User: The target is a PIN domain-containing protein from Bacteroidota.

Target sequence: MSKAFIDTDVILDFMIARGPFAMDAARIFTLSEKKQISICTTGLVFSNAYYVLRKLGTHQKVMEKLSQLARLIDIIALSKASVLQALDSKFGDFEDALQHYAALSENVKTIVTRNVKDFRNSELAVLTPDQYLSSLK

Starting nanobody, numbered sequentially along the chain: DVQLQASGGGSVQAGGSLRLSCVASQNPDSFFWIGWYRQVPGSQRERVALIFLDTTDIAGSVEGRFTISRDNAKNSIYLQMNNLKPEDSAVYYCRAFLRRDYWGQGTQVTVSS

The two are predicted to dock like this:
């Protein structure tokens, strides 16, 4: 079963149930729970989510939600090699570069992102959540 | 498995009030998030109100008129709908995410002018 990499923005859409892809993101997580697909991300999402969620709840409650997230999605390594590749890249957004090279290093062939244009020059299939769901049919 | 049972819909004249209830099979705080969505025929379901962490999120179209609350002892959430308008007419659904998405049965709200 092929893995799809879910970028930070899509995971945040899921977690706060907002944004253009919140409904589709929830469906992607549901399909993964049903073992119809496999999904992954890096630890970057946890740092970003912590800062966002601390505006909405206490440290303890936020840590509980992050623990729930960690049970829903595989977390792949962000190696020194991936960081160095990201630093040497032509990506306009450094976080996107980090995610791209982490996915590439784990032979993940699909990135699910809010904005496909952010992943130019990718050898990977780069899809929005709704495009990814359509591709599974 | 998670069960969600929504109730409290009905017909009311514009300016009226209704209170929707959703009884869950477990404590509302145990869900990743829980709340209310609505659907007008021919449209996608839209978020109305949601409880997440220590905060509530209310859609801009109903802000100031609708409030969401919970009663953990009764495994329930509520949607208090005040100053109802004809455009609030829709099927209202309770929704929760635990490890996957769960939807309750809809309850119809009809607001006549």
């Amino acid at each position: 079963m092929s893995k799809a990499f879910i970028d930070t923005d899509v995971i945040l859409d899921f977690m706060i149930a907002r944004g253009p892809f919140a409904m589709d993101a929830a469906r992607i997580f549901t399909l993964s729970e049903k073992k119809q697909i496999s999904i992954c991300t890096t630890g970057l999402v946890f740092s970003n989510a912590y800062y966002v969620l601390r505006k909405l709840g206490t440290h303890q409650k936020v840590m509980e939600k992050l623990s729930q997230l960690a049970r829903l999605i595989d977390i792949i390594a962000l190696s020194k090699a991936s960081v160095l590749q990201a630093l040497d890249s032509k990506f306009g957004d450094f976080e996107d570069a980090l995610q791209h090279y982490a996915a590439l290093s784990e032979n993940v062939k699909t990135i699910v992102t809010r904005n496909v244009k952010d992943f130019r020059n990718s050898e990977l299939a780069v899809l929005t959540p709704d495009q990814y769901l359509s591709s599974l049919k | 498995d998670v069960q969600l049972q929504a109730s409290g819909g009905g017909s009311v004249q514009a300016g009226g009030s209704l209170r929707l209830s959703c009884v869950a099979s477990q404590n509302p705080d145990s869900f990743f998030w829980i709340g209310w969505y609505r659907q007008v025929p021919g449209s996608q379901r839209e978020r109305v109100a949601l409880i997440f962490l220590d905060t509530t999120d209310i859609a801009g179209s109903v802000e100031g008129r609708f409030t969401i609350s919970r009663d953990n002892a009764k495994n329930s959430i509520y949607l208090q709908m005040n100053n109802l308008k004809p455009e609030d007419s829709a099927v209202y659904y309770c929704r929760a995410f635990l490890r996957r998405d769960y939807w309750g049965q809809g309850t119809q709200v009809t607001v006549s002018s």

Expert: All structures and outcomes here are computed, with no confirmation by experiment.

User: The first trial is p.Leu53Ile/p.Arg100Thr. In CDR2, binder Leu53 touches target Leu53, Leu56, Gly57, Lys61, Val62 and Lys65; in CDR3, Arg100 meets target Thr30, Glu33 and Lys34. What happens?

Expert: Predicted affinity rises, and this becomes the template for further substitutions. Ile53 keeps target Leu53, Gly57, Lys61 and Lys65, while Thr100 keeps arginine's neighbours. Removing a positive charge beside target Lys34 may help, though the two effects cannot be separated.

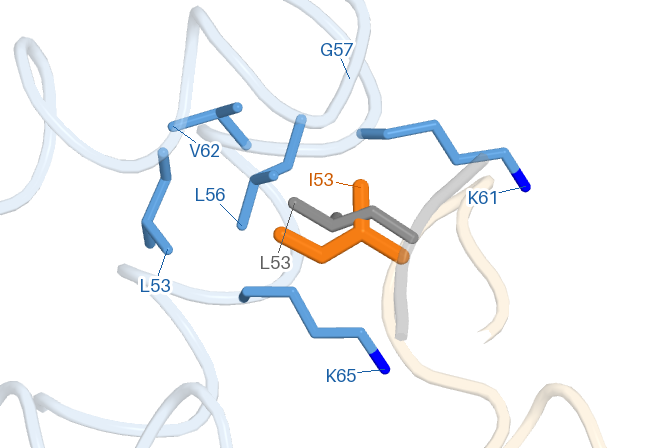
The p.Leu53Ile site, with the old side chain gray, the new one orange, and target residues including Leu53, Lys61 and Lys65 blue. These views use one predicted model apiece and draw its polar contacts as dashes; the text counts only contacts that most of the models share.

User: What about p.Phe97Gly/p.Arg99Tyr in CDR3? Phe97 lies against target Phe14, Ala26 and Phe29. Arg99 salt-bridges target Glu33, touches Leu72 and hydrogen-bonds to the Arg71 backbone.

Expert: The pair is predicted to be very harmful. Gly97 only grazes the target, and Tyr99 replaces the salt bridge with a hydrogen bond. Lost aromatic packing and lost charge pairing probably both contribute.

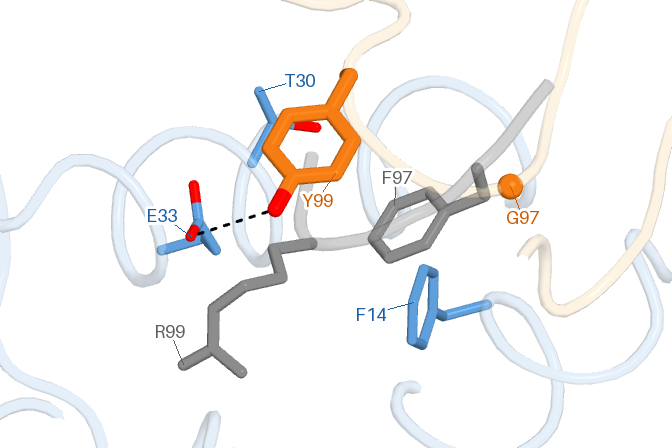
Substitutions p.Phe97Gly/p.Arg99Tyr near target Phe14, Thr30 and Glu33, with the old binder overlaid on the new pose.

User: And p.Phe52Trp/p.Ile53Tyr in CDR2? Phe52 contacts target Ile16 and Leu56, and Ile53 sits among target Leu53, Gly57, Lys61 and Lys65.

Expert: Predicted affinity falls. Trp52 reaches target Leu53, Leu56 and Lys65, but Tyr53 retains only target Lys61. The larger rings may fit poorly side by side.

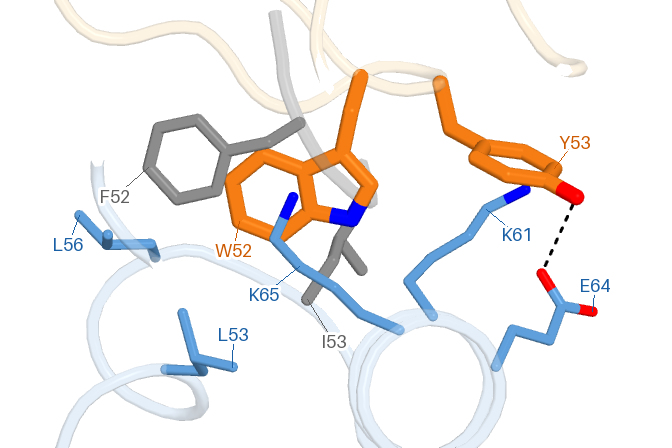
An overlay of old and new poses for p.Phe52Trp/p.Ile53Tyr, with target Leu53, Leu56, Lys61 and Lys65.

User: In p.Phe52Asp/p.Phe97Met, the first ring starts on target Ile16 and Leu56, the second on Phe14, Ala26 and Phe29. How does that fare?

Expert: There is a steep fall in predicted affinity. Asp52 keeps only target Ile16, and Met97 only target Phe14. A carboxylate likely suits this nonpolar patch poorly, and flexible methionine may be a weak stand-in for a ring.

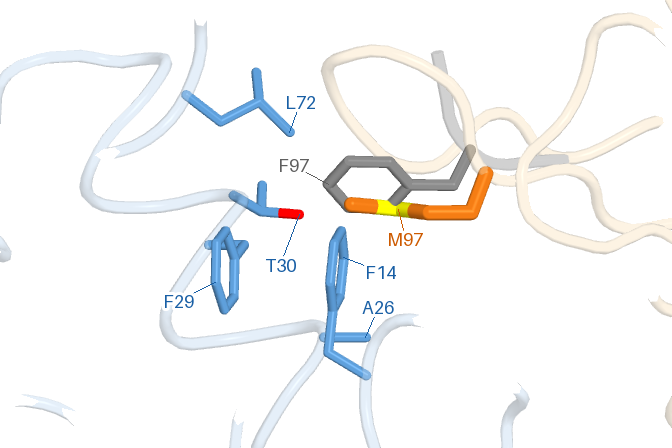
A close-up of p.Phe97Met with target Phe14, Ala26 and Phe29.

User: Take p.Thr55Leu/p.Arg99Tyr. Thr55, in CDR2, hydrogen-bonds to the backbone of target Leu56, while Arg99 engages target Glu33, Arg71 and Leu72.

Expert: Predicted affinity falls sharply. Leu55 touches target Leu56 without the hydrogen bond. Tyr99 spreads over target Glu33, Gln68, Arg71 and Leu72 and bonds to Arg71, but this added contact apparently cannot offset the lost salt bridge and backbone bond.

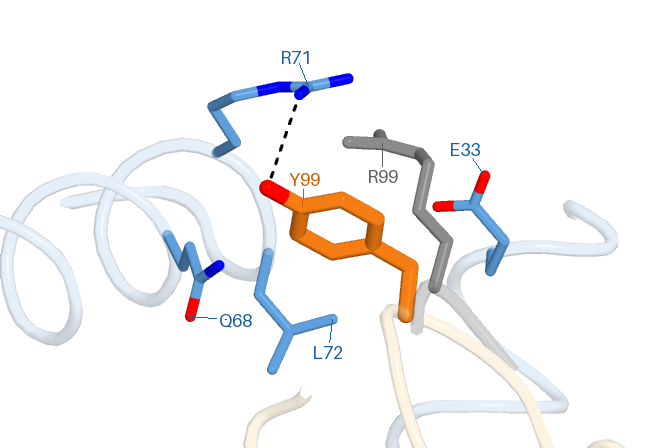
The p.Arg99Tyr site amid target Glu33, Gln68, Arg71 and Leu72.

User: What does p.Ser30Thr/p.Phe32Leu do in CDR1? Ser30's backbone bonds to target Gln68. Phe32 rests on target Phe14, Met15, Gln68, Leu69 and Leu72, its backbone bonding to Lys65.

Expert: It is predicted to be harmless but no real gain, so the template stays. Thr30 preserves the backbone bond, and Leu32 contacts target Phe14, Met15, Lys65 and Gln68. Leucine seems to supply enough hydrophobic contact in this setting.

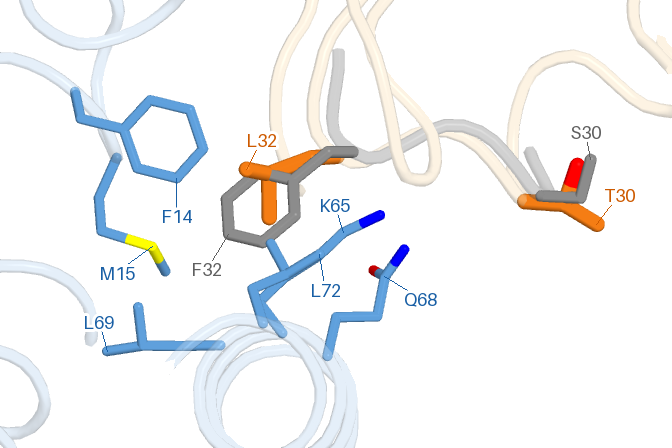
A view of p.Ser30Thr/p.Phe32Leu with target Phe14, Met15, Lys65 and Gln68.

User: Next is p.Asp29Tyr/p.Thr55Asp. Asp29, in CDR1, just brushes target Lys65, and Thr55 bonds to the target's Leu56 backbone.

Expert: This is predicted to be harmful. Tyr29 leans on target Lys61, and Asp55 touches target Leu56 without bonding. Aspartate lacks threonine's hydrogen-bond donor, and removing the acid at 29, near target lysines, may also cost something.

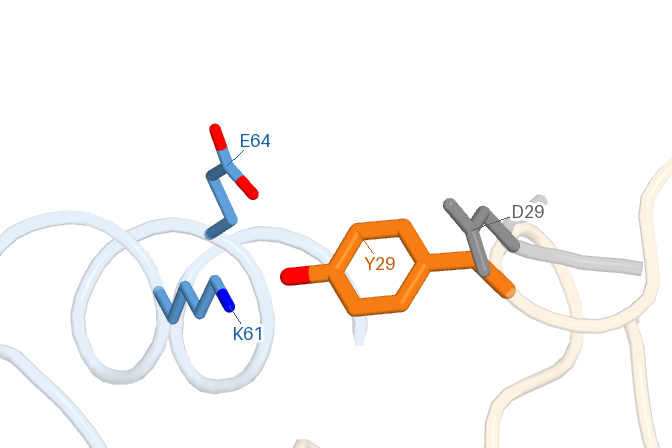
The p.Asp29Tyr site beside target Lys61 and Glu64.

User: How about p.Phe52Val/p.Phe97Tyr? Phe52 covers target Ile16 and Leu56; Phe97 covers target Phe14, Ala26 and Phe29.

Expert: The pair is predicted to be helpful and is carried forward in the template. Val52 still touches target Ile16. Tyr97 keeps target Phe14 and Ala26, adding hydrogen bonds to the Ala26 and Thr30 backbones and the Thr30 side chain. Its hydroxyl plausibly anchors the ring to that helix, although binder Asp29 also gains a salt bridge to target Lys61.

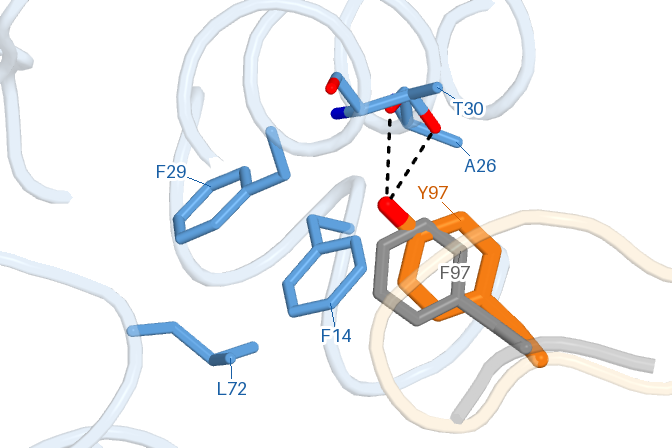
A close-up of p.Phe97Tyr with target Phe14, Ala26 and Thr30.

User: Consider p.Thr55Ile/p.Tyr97Phe. Thr55 touches and bonds to target Leu56, and Tyr97 bonds to target Ala26 and Thr30.

Expert: Predicted affinity falls. Ile55 stays against target Leu56, and Phe97 against target Phe14, Ala26 and Phe29. Each substitution removes a hydroxyl, so the missing hydrogen bonds are the likely cause.

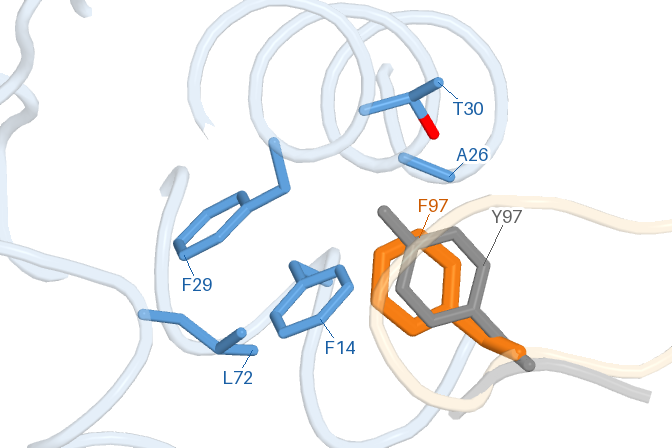
The p.Tyr97Phe site facing target Phe14, Ala26, Phe29 and Thr30.

User: And p.Asp54Glu/p.Leu98Thr? Asp54, in CDR2, salt-bridges target Lys61, touches Gly57 and bonds backbone to backbone with Leu56. Leu98, in CDR3, skims target Gln68 and Leu72.

Expert: Together they are predicted to be harmful. Glu54 hydrogen-bonds to target Thr58 and Thr98 to target Gln68, but position 54 loses its salt bridge. The longer acid may place its charge less well.

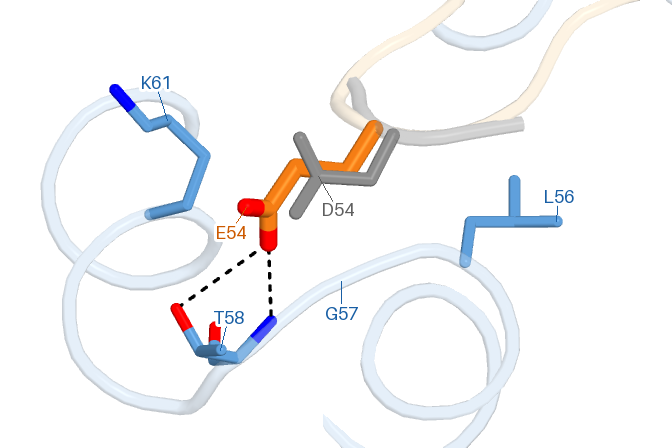
A view of p.Asp54Glu with target Leu56, Gly57, Thr58 and Lys61.

User: What follows from p.Ile53Gly/p.Arg99Lys? Ile53 now nestles among target Leu53, Leu56, Lys61 and Lys65, while Arg99 pairs with target Glu33 and touches Leu72.

Expert: Predicted affinity falls a long way. No reliable binding arrangement emerges, so new contacts cannot be described. Glycine presumably gives up hydrophobic packing, and lysine may not reproduce arginine's geometry.

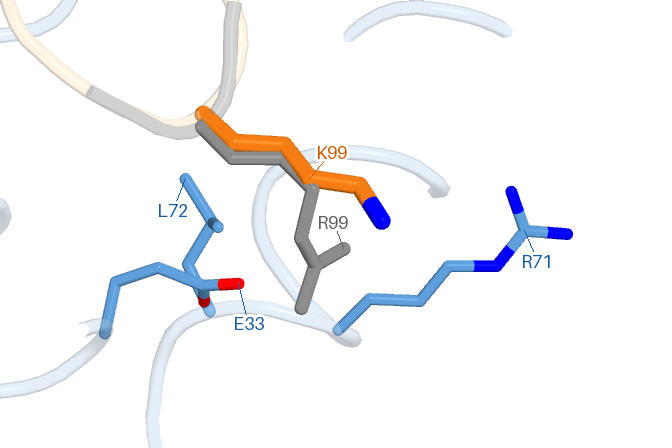
The p.Arg99Lys site with target Glu33, Arg71 and Leu72.

User: Then p.Asp29Glu/p.Ile53Ala? Asp29 salt-bridges target Lys61 and bonds through its backbone to Lys65. Ile53 touches both lysines and target Leu53 and Leu56.

Expert: That is predicted to be strongly harmful. Glu29 keeps its salt bridge, but Ala53 scarcely reaches the target, and binder Asp54 loses its backbone bond and salt bridge. This suggests that bulk at 53 helps seat the surrounding loop.

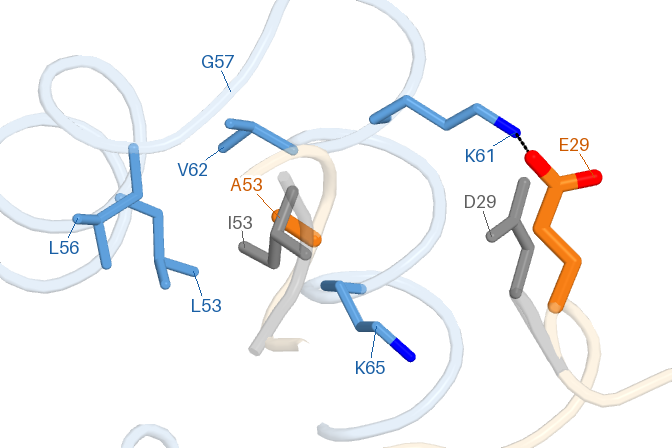
Substitutions p.Asp29Glu/p.Ile53Ala near target Leu53, Leu56, Lys61 and Lys65.

User: What about p.Ile53Leu/p.Tyr97Phe? Ile53 has those same neighbours, and Tyr97 engages target Phe14, Ala26 and Thr30.

Expert: Predicted affinity falls. Binder Leu53 keeps isoleucine's contacts and adds target Gly57, while Phe97 packs without tyrosine's hydrogen bonds. Both trials restoring Phe97 point toward the hydroxyl's value, though neither isolates it.

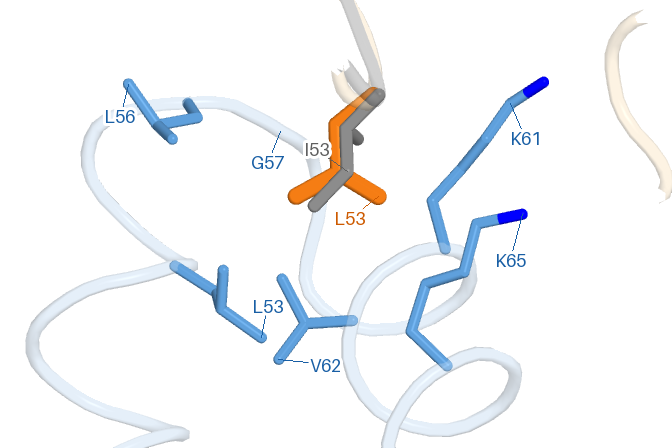
A close-up of p.Ile53Leu with target Leu53, Leu56, Gly57 and Lys61.

User: Next comes p.Thr55Arg/p.Thr56Phe. Thr55 touches target Leu56 and bonds to its backbone; binder Thr56 has no consistent target contact.

Expert: Predicted affinity rises, making this the template. Arg55 stays on target Leu56 and hydrogen-bonds to the backbone of target Ile16, while Phe56 finds no lasting partner. Arginine's reach is the likelier explanation, but an indirect effect of Phe56 remains possible.

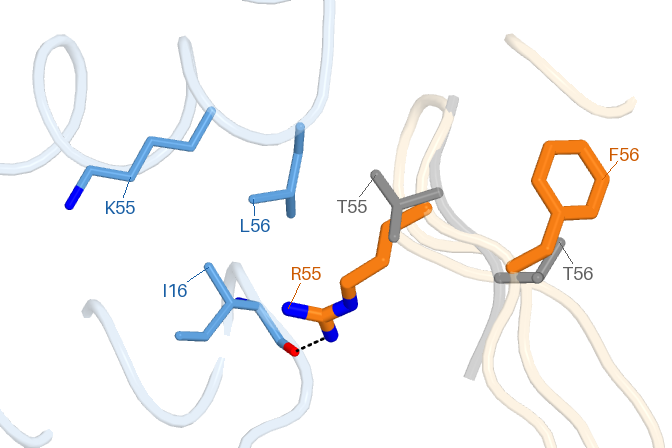
Substitutions p.Thr55Arg/p.Thr56Phe with target Ile16, Lys55 and Leu56.

User: How does p.Val52His/p.Thr100Lys fare? Val52 contacts target Ile16, and Thr100 contacts target Thr30 and Glu33.

Expert: It is predicted to be severely harmful. The binder's placement is too uncertain for contacts to explain why. Histidine may be too polar for its patch, and lysine may bring back repulsion from target Lys34.

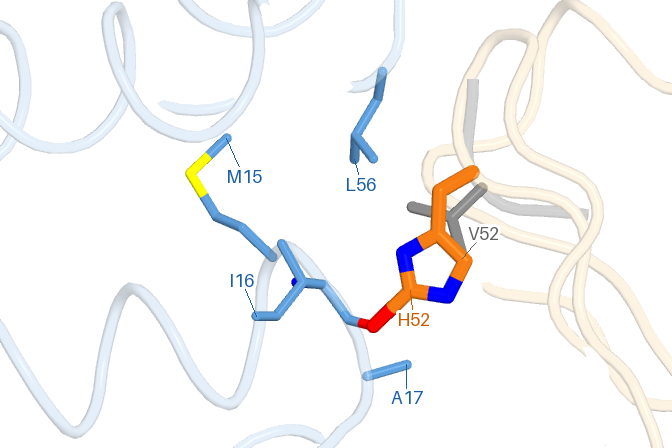
The p.Val52His site near target Met15, Ile16, Ala17 and Leu56.

User: And p.Phe32Leu/p.Asp101Gln? Phe32 lies on target Phe14, Met15, Gln68 and Leu72, while Asp101, in CDR3, grazes target Thr30.

Expert: Predicted affinity falls markedly. Leu32 touches target Phe14, Met15 and Lys65, and Gln101 makes only glancing contact. Since Leu32 is tolerated alongside Thr30 in the earlier binder, the cost may come from Gln101 or the changed template; the contacts do not settle it.

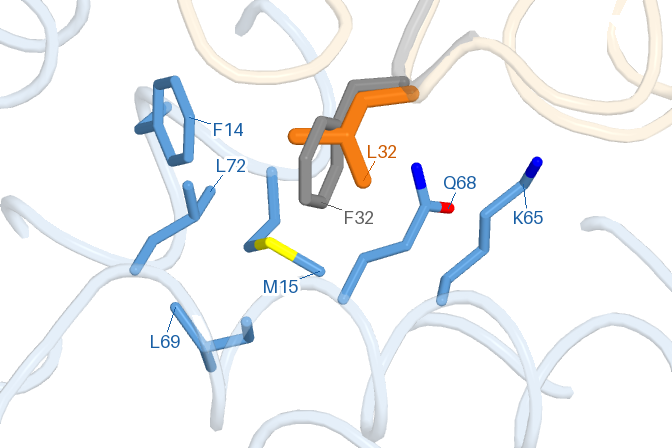
A view of p.Phe32Leu with target Phe14, Met15, Gln68 and Leu72.

User: Take p.Val52Asn/p.Tyr97Ile. Val52 meets target Ile16; Tyr97 rests on target Phe14 and bonds to Ala26 and Thr30.

Expert: The combination is predicted to be very harmful. Asn52 still meets target Ile16, but Ile97 keeps only target Phe14, and binder Arg55 loses its bond to the target backbone. Losing both ring and hydroxyl at 97 probably matters, as may added polarity at 52.

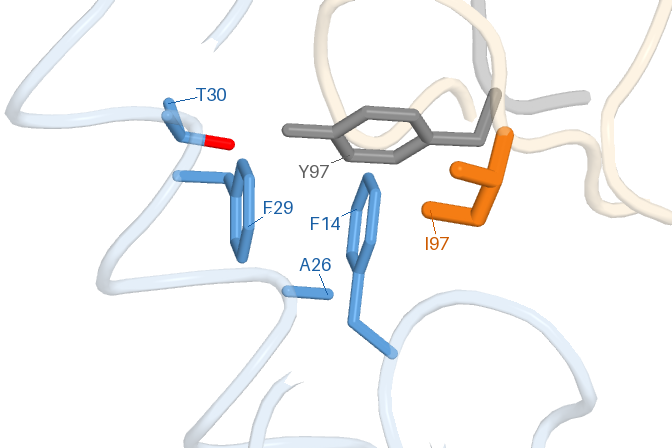
The p.Tyr97Ile site with target Phe14, Ala26, Phe29 and Thr30.

User: What of p.Asp54Ile/p.Arg55Phe? Asp54 pairs with target Lys61 and the Leu56 backbone, while Arg55 touches target Leu56 and bonds to the Ile16 backbone.

Expert: Predicted affinity falls steeply. Ile54 touches target Gly57 and Lys61, and Phe55 touches target Leu56, but the salt bridge and both hydrogen bonds vanish. Nonpolar contact alone seems insufficient here.

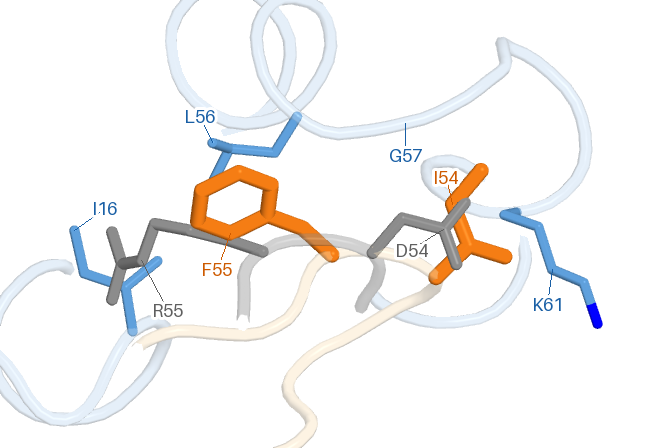
Substitutions p.Asp54Ile/p.Arg55Phe beside target Ile16, Leu56, Gly57 and Lys61.

User: Which design is best overall, and what does this target want?

Expert: The best carries p.Phe52Val/p.Leu53Ile/p.Thr55Arg/p.Thr56Phe/p.Phe97Tyr/p.Arg100Thr. Its predicted affinity is far above the starting design's, and its interface is modelled with confidence.

Its sequence: DVQLQASGGGSVQAGGSLRLSCVASQNPDSFFWIGWYRQVPGSQRERVALIVIDRFDIAGSVEGRFTISRDNAKNSIYLQMNNLKPEDSAVYYCRAYLRTDYWGQGTQVTVSS

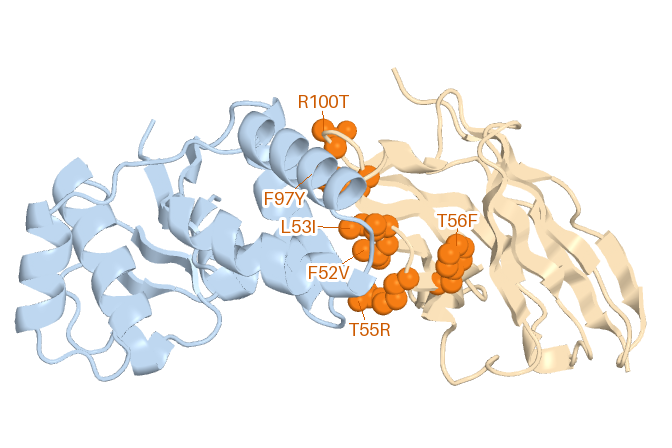
The whole final complex, with the target pale blue, the binder pale orange and side chains that differ from the start as orange spheres.

The predictions favor hydrophobic packing secured by well-placed polar bonds. In CDR1, Phe32 and the untested Trp33 cover the patch around target Phe14, while the backbone of binder residues 29 to 31 bonds to target Lys65 and Gln68.

In CDR2, they favor nonpolar valine at 52 against target Ile16, and medium-sized isoleucine at 53 against target Leu53 and Leu56. Beside these, a short acid at 54 pairs with target Lys61, and a hydrogen-bond donor at 55, arginine in the best design, reaches the target backbone.

In CDR3, they favor tyrosine at 97 for target Phe14, Ala26 and Thr30, arginine at 99 for target Glu33, and neutral threonine at 100 near target Lys34.

Because the substitutions come in pairs, each preference is an inference. With that limit, the predictions argue against tiny or bulky aromatic residues at 53, polar residues at 52, losing the ring or hydroxyl at 97, and trading the salt bridges and hydrogen bonds at 54, 55 and 99 for hydrophobic bulk.